# A nanobody against an S24 family peptidase

A phenylalanine marked this site, on a helix near the C-terminus of an S24 family peptidase from Paraburkholderia. Beside it lay hydrophobic strand residues and a scattering of charges.

Target sequence: MTERYLSFPMPNNDMRPRIKAGEAVIYDTQGGAEPGDDVVIELVDGGFIVRELIARTDDGFRLKSYAPSAVGALPTARVAAVYPVVARARPAFMKEIEANQGVQS

Starting nanobody: EVQLVESGGGLVQAGGSLRLFCAASGFTFSGYPMAWLRQAPGKRREWVALINTRGYTVYADSVKDRFTISRDNAKNTVSLQMNSLKPEDTAIYFCARLVRLNADLWGQGTQVTVSS

Predicted starting complex, target first:
């Protein structure tokens, strides 16, 4: 089964202090993102970025970073998917979430 | 025989508080992260609070600072203290066992209704 909620460690401080580098970004692969959400954006070239979704426009997305604070545009043609971030977790939380994954069979 | 049983739901006025309880049986409770999920009518089920095996917690932004998840491994229970309740908190609340970040077991749920 495809898991609905996935995570990855935040690779940079672009969203600090909202999301710090090394924190787990937990996102909903089946959820709809709304303006005001932090979002994981899957790019068509295979990259991922994390931003605040400011608006959907006719030709793309207006996205905000926090360190530095900046608003930019990303064309729809560059975007494969947009997923809402639903939580941010410290590495210690994620380590213990994985404990029962290592206790199988 | 493996089961989770929620209790403590009810009708409460906006601004009020409620404490939910979950009793677990049939599995090694202390080895699993646990969660409270909720589902409002016509909406997707969403988690609201998670607690790992060592007691570290994560909350959805919408409930942060109002809800507190806790666990008692000796009693095989998980609880959710809900304060400053709002009408948008109205939902069926489910206790869940997690595998990674996703529920693989939950109970029948307990209804929480917050009147304005």
């Amino acid at each position: 089964m495809t898991e609905r909620y996935l995570s990855f460690p935040m690779p940079n401080n672009d969203m600090r202090p909202r999301i710090k580098a090394g924190e787990a970004v937990i996102y909903d692969t089946q959820g709809g993102a709304e303006p005001g959400d932090d979002v994981v954006i899957e790019l068509v070239d295979g990259g991922f970025i994390v931003r605040e979704l400011i608006a959907r426009t006719d030709d793309g997305f207006r996205l905000k970073s926090y360190a530095p604070s900046a608003v930019g545009a990303l064309p729809t043609a560059r975007v494969a998917a947009v997923y809402p971030v639903v939580a941010r977790a410290r590495p210690a939380f994620m380590k213990e979430i994985e404990a029962n994954q290592g206790v199988q069979s | 025989e493996v089961q989770l049983v929620e209790s403590g739901g009810g009708l409460v006025q906006a601004g009020g508080s409620l404490r939910l309880f979950c009793a677990a049986s049939g599995f090694t409770f202390s080895g699993y992260p646990m969660a409270w999920l909720r589902q409002a009518p016509g909406k997707r089920r969403e988690w609201v609070a998670l607690i790992n095996t060592r007691g570290y917690t994560v909350y959805a932004d919408s409930v942060k600072d109002r809800f507190t998840i806790s666990r008692d491994n000796a009693k095989n229970t998980v609880s959710l203290q809900m304060n400053s309740l709002k009408p948008e908190d109205t939902a069926i609340y489910f206790c869940a066992r997690l595998v990674r970040l996703n529920a693989d077991l939950w109970g029948q749920g307990t209804q929480v209704t917050v009147s304005s």

Every structure and binding verdict here came from prediction rather than experiment. Numbering runs sequentially along each chain, without an antibody scheme.

At the start, the nanobody's CDR2 covered that phenylalanine, target Phe93, and nearby Glu96, while CDR3 reached the target's N-terminal residues. Each variant was built on and compared with the reference, the best design so far. Mutated residues always belong to the nanobody, and their contact partners to the target.

## Variant 1: I51D, Y56K, R100F, L101K

In CDR2, Ile51 grazed target Phe93, and Tyr56 covered Ala92 and Phe93. In CDR3, Arg100 paired with target Glu3, and Leu101 lay among Tyr5, Leu6, Ile26, Met94 and Ile97.

Predicted binding was weaker, with no reliable placement of the nanobody. Putting lysine into a hydrophobic patch and removing a salt bridge were both plausible causes.

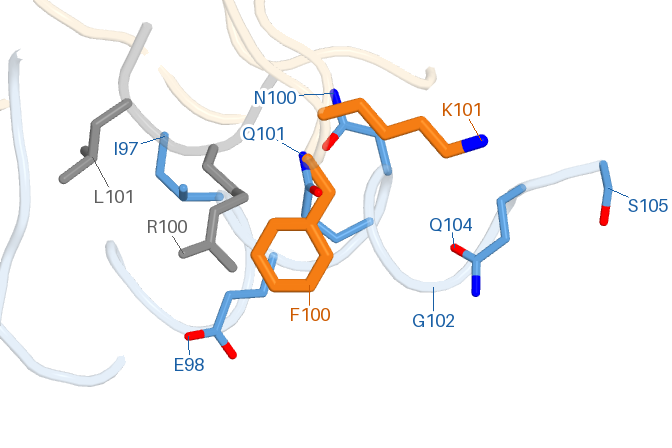
R100F and L101K on the reference pose near target Ile97 and Gln101, with old side chains gray, new ones orange and target residues blue. The close-ups each come from a single predicted structure, whose polar contacts are dashed; some don't hold up in repeat predictions, and the text doesn't count them.

## Variant 2: P33A, N52S, R54K

Pro33 in CDR1 rested on target Ile97. In CDR2, Asn52 hydrogen-bonded to the backbone of target Phe93, and Arg54 formed a salt bridge with Glu96.

Predicted binding was stronger, and this became the reference. Ala33 only brushed Ile97 and Lys54 lost the bridge, but Ser52 and the backbone of nanobody Thr53 gained hydrogen bonds to Glu96. Smaller residues may have let the loop settle against the helix.

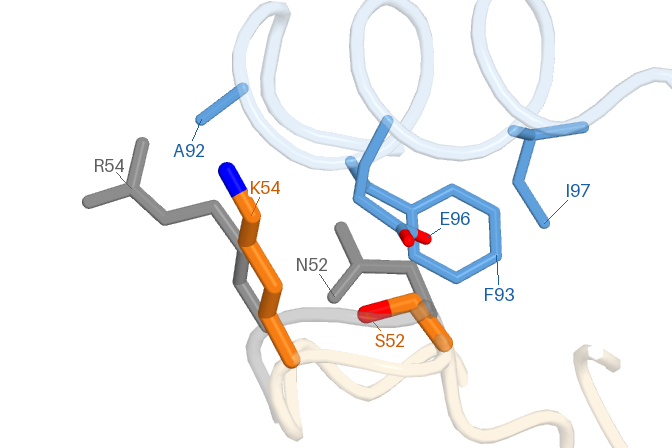
N52S and R54K beside target Phe93 and Glu96.

## Variant 3: A33H, T53H, N102Y

Ala33 skimmed target Ile97, and Thr53 hydrogen-bonded to Glu96. Asn102 in CDR3 bonded to the backbone of target Arg4 and Tyr5.

Predicted binding was much weaker, and no dependable pose emerged. The new rings may have crowded the interface and broken those hydrogen bonds.

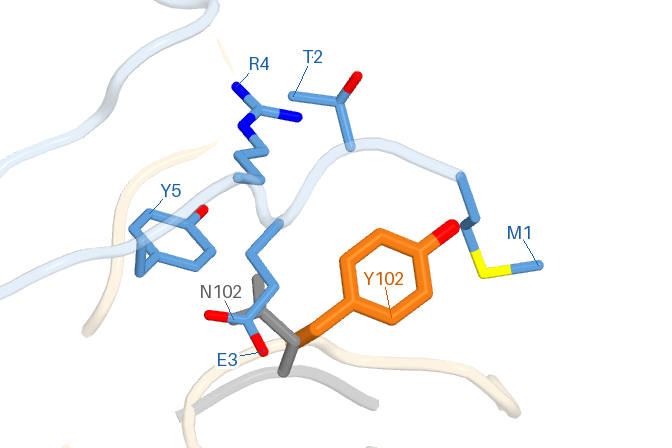
N102Y beside target Glu3, Arg4 and Tyr5.

## Variant 4: G31I, T53Y, Y56I, N102Y

Gly31 in CDR1 lay at the edge, near target Asn100. Thr53 bonded to Glu96, Tyr56 covered Ala92 and Phe93, and Asn102 held the target's backbone.

This combination gave weaker predicted binding. Ile56 kept the packing, but Tyr53 merely leaned on Glu96, and Tyr102 moved to target Met1 and Thr2. Packing apparently could not replace the lost hydrogen bonds.

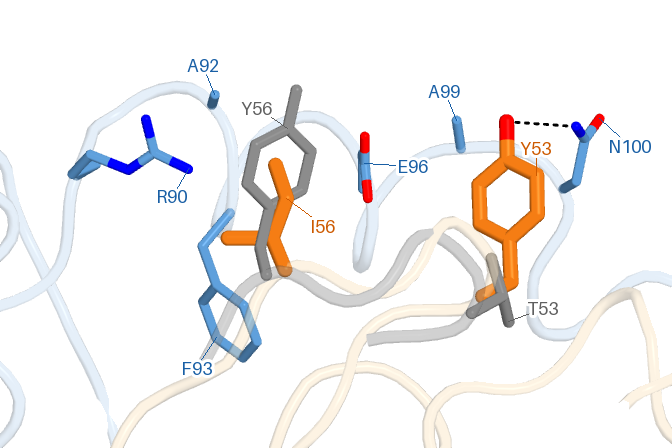
Y56I and T53Y near target Ala92, Phe93 and Glu96.

## Variant 5: Y56E, L101V

Tyr56 sat against target Ala92 and Phe93, and Leu101 against Tyr5, Leu6, Ile26 and Met94.

Predicted binding was essentially unchanged, so the reference stayed. Glu56 gained a salt bridge to target Arg90 but approached the like-charged Glu96. Val101 reached only Tyr5 and Ile26, and nanobody Thr53 lost its bonds to Glu96. Gains and losses may have cancelled.

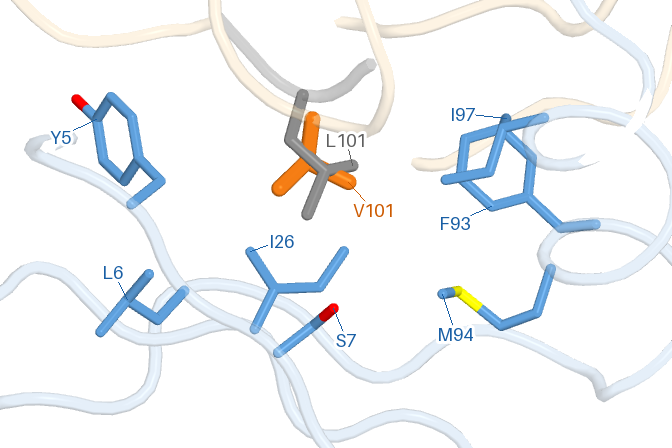
L101V among target Tyr5, Leu6, Ile26 and Met94.

## Variant 6: G31S, Y32S, Y56E, A103P

In CDR1, Gly31 grazed target Asn100 and Tyr32 rested on Gly102. Tyr56 covered Ala92 and Phe93, while Ala103 in CDR3 had no lasting partner.

Stronger predicted binding made this the new reference. Glu56 again bridged to Arg90, and framework Trp47 gained contact with target Ile26. Pro103 made no steady contact but may have stiffened CDR3. No single mutation could be credited.

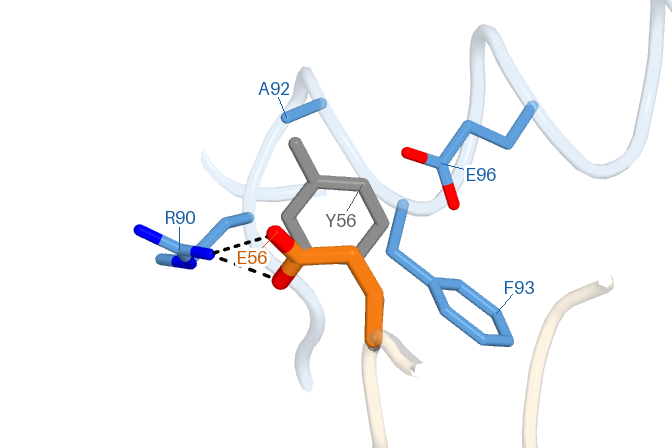
Y56E near target Arg90, Phe93 and Glu96.

## Variant 7: T28H, S31T, L50F, S52K

Thr28 and Ser31 in CDR1 brushed target Gln104 and Asn100, respectively. Leu50 and Ser52 in CDR2 lay on Phe93, with the serine also bonding to Glu96.

Predicted binding became far weaker, leaving no trustworthy pose. The larger side chains probably lacked room around Phe93.

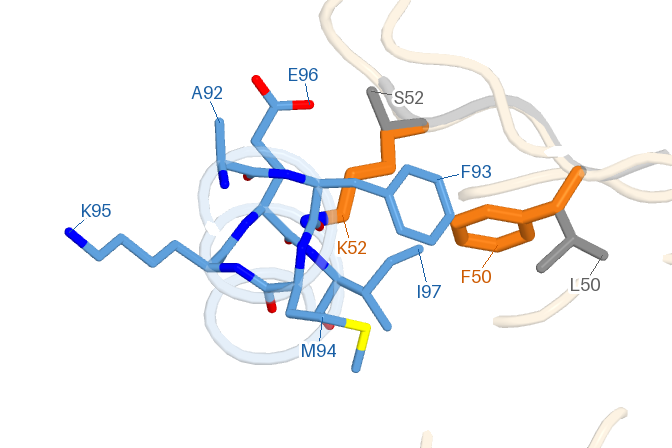
S52K and L50F on the reference pose, near target Phe93 and Glu96.

## Variant 8: E56D, V58S, L101R

Glu56 paired with target Arg90, Val58 in CDR2 touched Ala89 and Phe93, and Leu101 occupied the hydrophobic patch.

The result was much weaker predicted binding and no credible complex. Burying arginine was a likely cost, and the shorter aspartate may have struggled to reach Arg90.

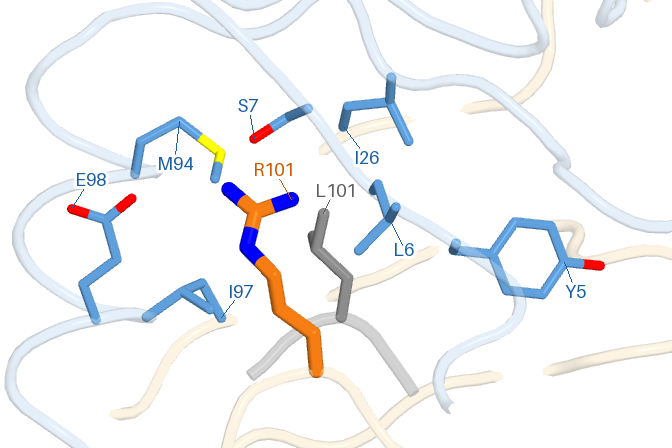
L101R on the reference pose, near target Tyr5, Ile26 and Met94.

## Variant 9: S31N, N102T

Ser31 lightly touched target Asn100, while Asn102 bonded to the backbone of Arg4 and Tyr5.

Predicted binding was weaker. Asn31 gained a backbone hydrogen bond with target Gln104, but Thr102 only grazed Glu3, and nanobody Leu101 lost contact with Leu6. Threonine probably lacked the reach and paired donor and acceptor of asparagine's amide.

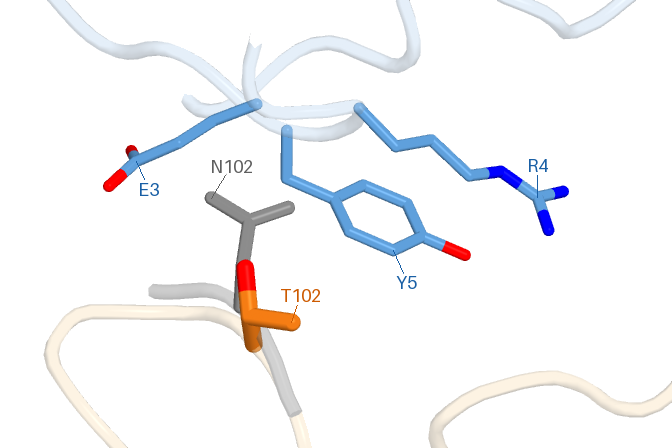
N102T beside target Glu3, Arg4 and Tyr5.

## Variant 10: T28L, I51M, R97H

Thr28 and Ile51 made only glancing contacts, with target Gln104 and Phe93 respectively. The nanobody's Arg97, at the base of CDR3, had no regular partner.

Predicted binding turned out far weaker, with the pose unresolved. The contacts did not explain this, though these residues may have supported the loops.

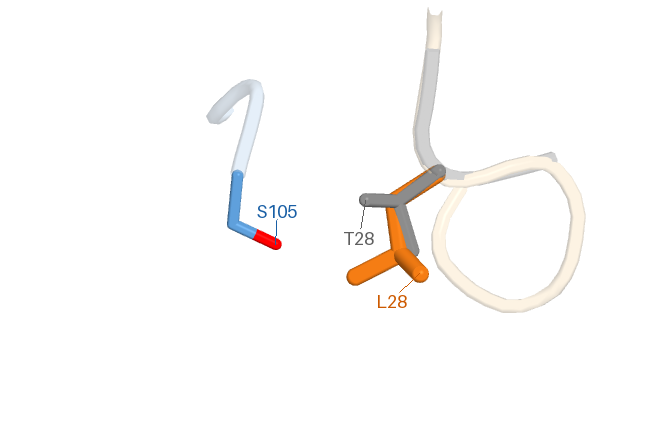
T28L on the reference pose, near target Ser105.

## Variant 11: S52Y, L101F, N102M

Ser52 bonded to target Glu96, Leu101 filled the patch by Ile26, and Asn102 held the backbone of Arg4 and Tyr5.

Predicted binding was much weaker, and no convincing arrangement appeared. The aromatic rings may have been too large, and methionine offered no amide for hydrogen bonding.

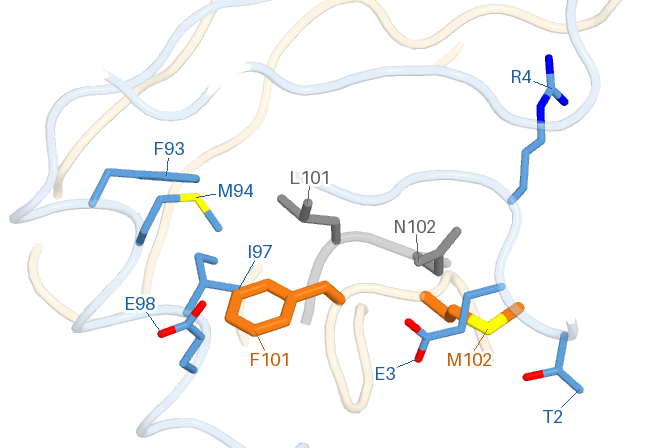
L101F and N102M on the reference pose, near target Arg4, Met94 and Ile97.

## Variant 12: V58S, L101V

Val58 lay against target Ala89 and Phe93, and Leu101 against Tyr5, Leu6, Ile26 and Met94.

Predicted binding was stronger, and both mutations were carried forward. The pose shifted, and Ser58 bonded to the backbone of target Arg90, while Val101 touched Tyr5, Leu6, Ser7, Ile26 and Ile97. Framework Arg44 gained a salt bridge to target Asp37. Both mutations had appeared separately in variants that brought no gain, so the benefit probably depended on context.

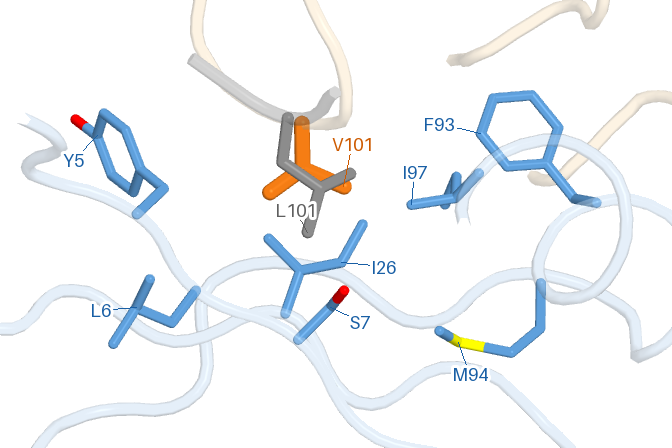
L101V among target Tyr5, Leu6, Ile26 and Ile97.

## Variant 13: A33G, S52F, R100L, V101Y

Ala33 and Ser52 both rested on target Phe93. Arg100 paired with Glu3, and Val101 sat in the hydrophobic patch.

Far weaker predicted binding followed, without a reliable pose. Crowding by the rings and loss of the salt bridge could each have contributed.

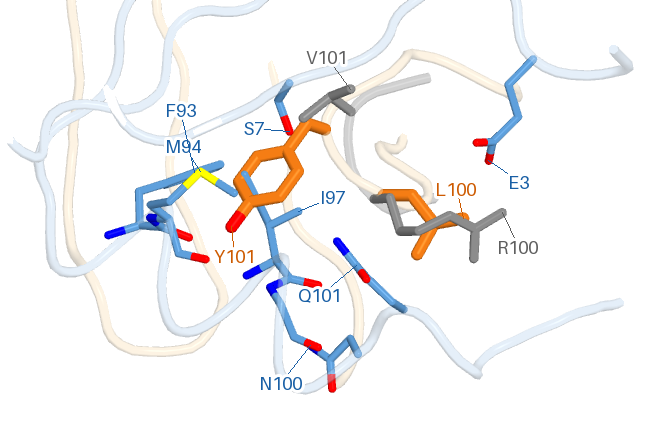
V101Y and R100L on the reference pose, near target Glu3, Met94 and Ile97.

## Variant 14: S52K, T53K, S58W

Ser52 and Thr53 bonded to target Glu96, and Ser58 to the backbone of Arg90.

Predicted binding was much weaker, and the placement was uncertain. Although lysine complements glutamate in charge, these close-fitting positions seemed to need short side chains.

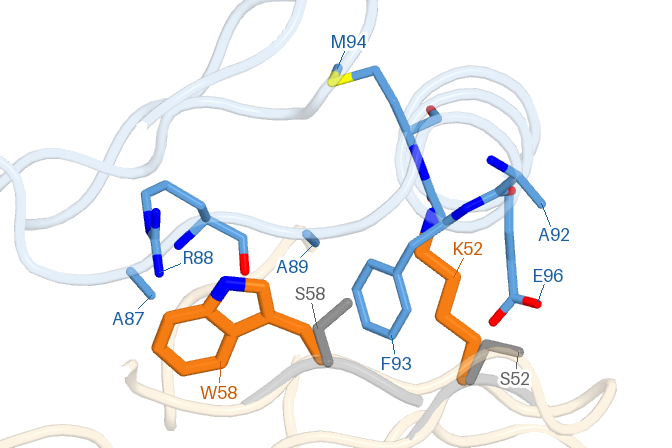
S58W and S52K on the reference pose, near target Ala89, Phe93 and Glu96.

## Variant 15: S32Y, I51Y, Y59T

Ser32 had no persistent partner. In CDR2, Ile51 skimmed target Phe93 and Tyr59 skimmed Arg88.

This variant had stronger predicted binding and became the reference. Tyr32 grazed target Gln101, Tyr51 grazed Phe93, and Thr59 made no steady contact. Nearby, nanobody Ser52 and Lys54 regained packing on Glu96, and Thr53 switched to that residue's backbone. The gain was probably indirect, through loop shape.

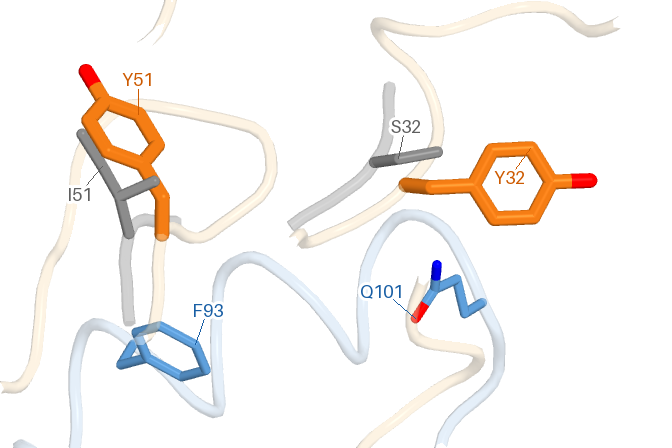
S32Y and I51Y with target Phe93 and Gln101.

## Variant 16: T53K, L98Y, R100N

Thr53 bonded to target Asn100 and the backbone of Glu96. In CDR3, Leu98 brushed target Gln101, and Arg100 paired with Glu3.

Predicted binding was far weaker, with no well-defined complex. Losing the threonine's hydrogen bonds and the arginine's charge may both have mattered.

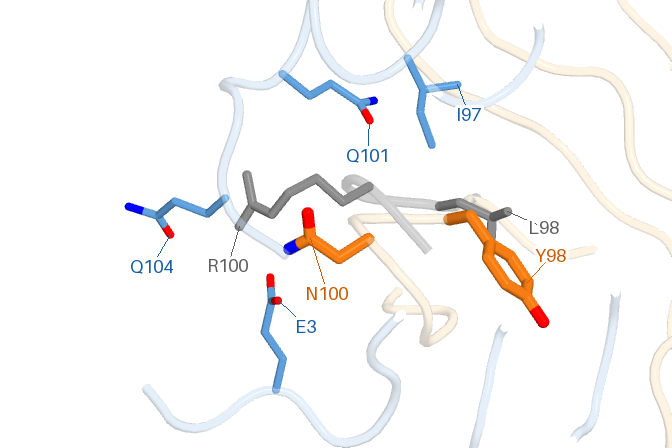
R100N and L98Y on the reference pose, near target Glu3 and Gln101.

## Variant 17: S58T, N102Y

Ser58 now bonded to the backbone of target Arg88, and Asn102 to that of Arg4 and Tyr5.

Much weaker predicted binding resulted, and no pose could be trusted. Every replacement of Asn102 had accompanied a decline, making it the likelier cause, although threonine's extra methyl group was not tested alone.

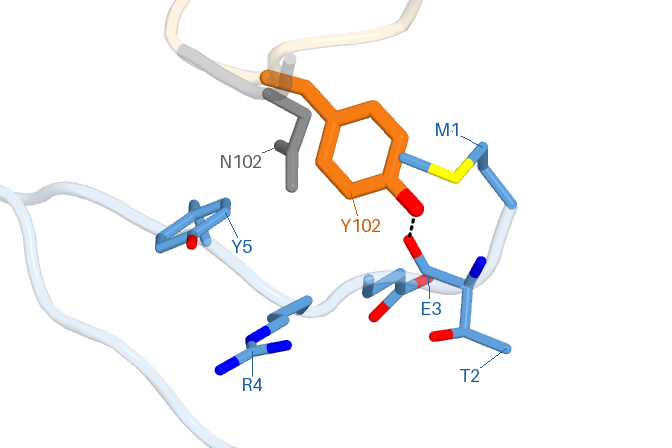
N102Y near target Glu3, Arg4 and Tyr5.

## Variant 18: L50V, S58Y, L98T

Leu50 pressed on target Phe93, Ser58 lay against Arg88 and Ala89, and Leu98 just reached Gln101.

Predicted binding was far weaker, and the nanobody found no dependable position. Valine may have left a gap over Phe93, while tyrosine may have crowded the strand.

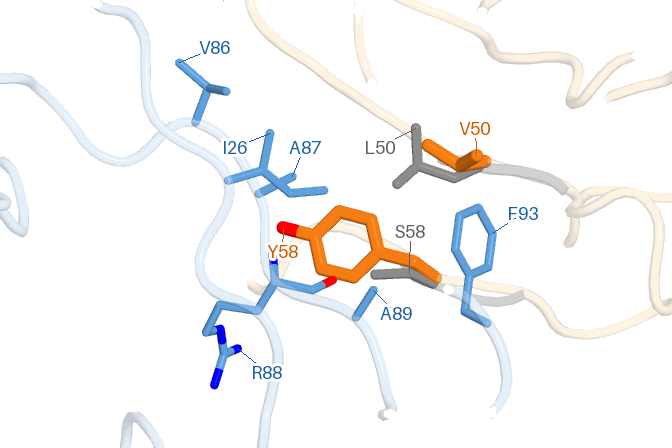
S58Y and L50V on the reference pose, near target Arg88, Ala89 and Phe93.

## Variant 19: G55A, S58G, V99T

Gly55 in CDR2 grazed target Glu96, and Val99 in CDR3 grazed Gln101. Ser58 bonded to the backbone of Arg88 and touched Ala89.

Predicted binding was much weaker. Ala55 and Thr99 made no lasting contacts, and Gly58 lost the hydrogen bond and packing. Smallness alone seemed insufficient at position 58, though alanine could also have strained the CDR2 turn.

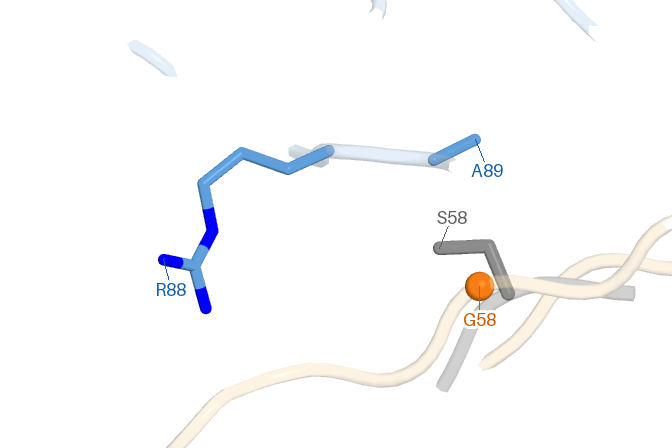
S58G beside target Arg88 and Ala89.

## What the predictions favored

Variant 15 was the best overall, with a confidently modelled interface and far stronger predicted binding than the start. It carried G31S, P33A, I51Y, N52S, R54K, Y56E, V58S, Y59T, L101V and A103P, with Tyr32 restored.

Final nanobody: EVQLVESGGGLVQAGGSLRLFCAASGFTFSSYAMAWLRQAPGKRREWVALYSTKGETSTADSVKDRFTISRDNAKNTVSLQMNSLKPEDTAIYFCARLVRVNPDLWGQGTQVTVSS

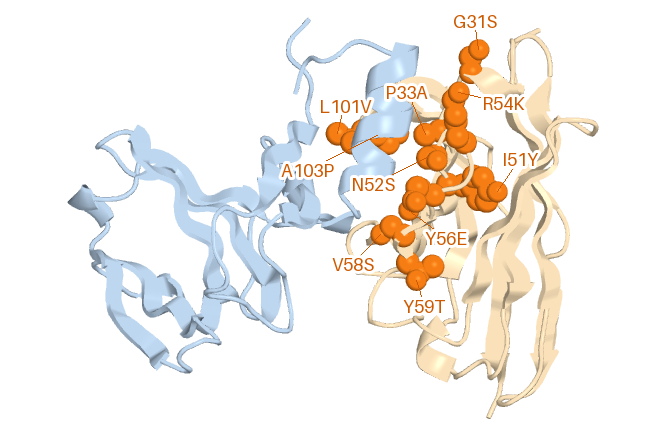
The whole final complex, with the target pale blue, the nanobody pale orange and side chains that differ from the start as orange spheres.

The predictions favored a compact hydrophobic core: nanobody Leu50 on target Phe93, and Trp47 with valine or leucine at 101 against target Tyr5 and Ile26. Around it they favored short hydrogen-bonding side chains: nanobody Ser52 and Thr53 at target Glu96, Ser58 at the Arg88 backbone, and Asn102 at the Arg4 and Tyr5 backbone. Complementary charges lined the rim, with nanobody Arg44 meeting target Glu34 and Asp37, Glu56 meeting Arg90, Asp61 meeting Arg88, and Arg100 meeting Glu3.

Because mutations came in groups, individual preferences remained inferences. Still, the predictions argued against aromatic or long charged side chains at nanobody positions 52, 53 and 101, against bulk or glycine at 58, and against giving up Arg100 or Asn102.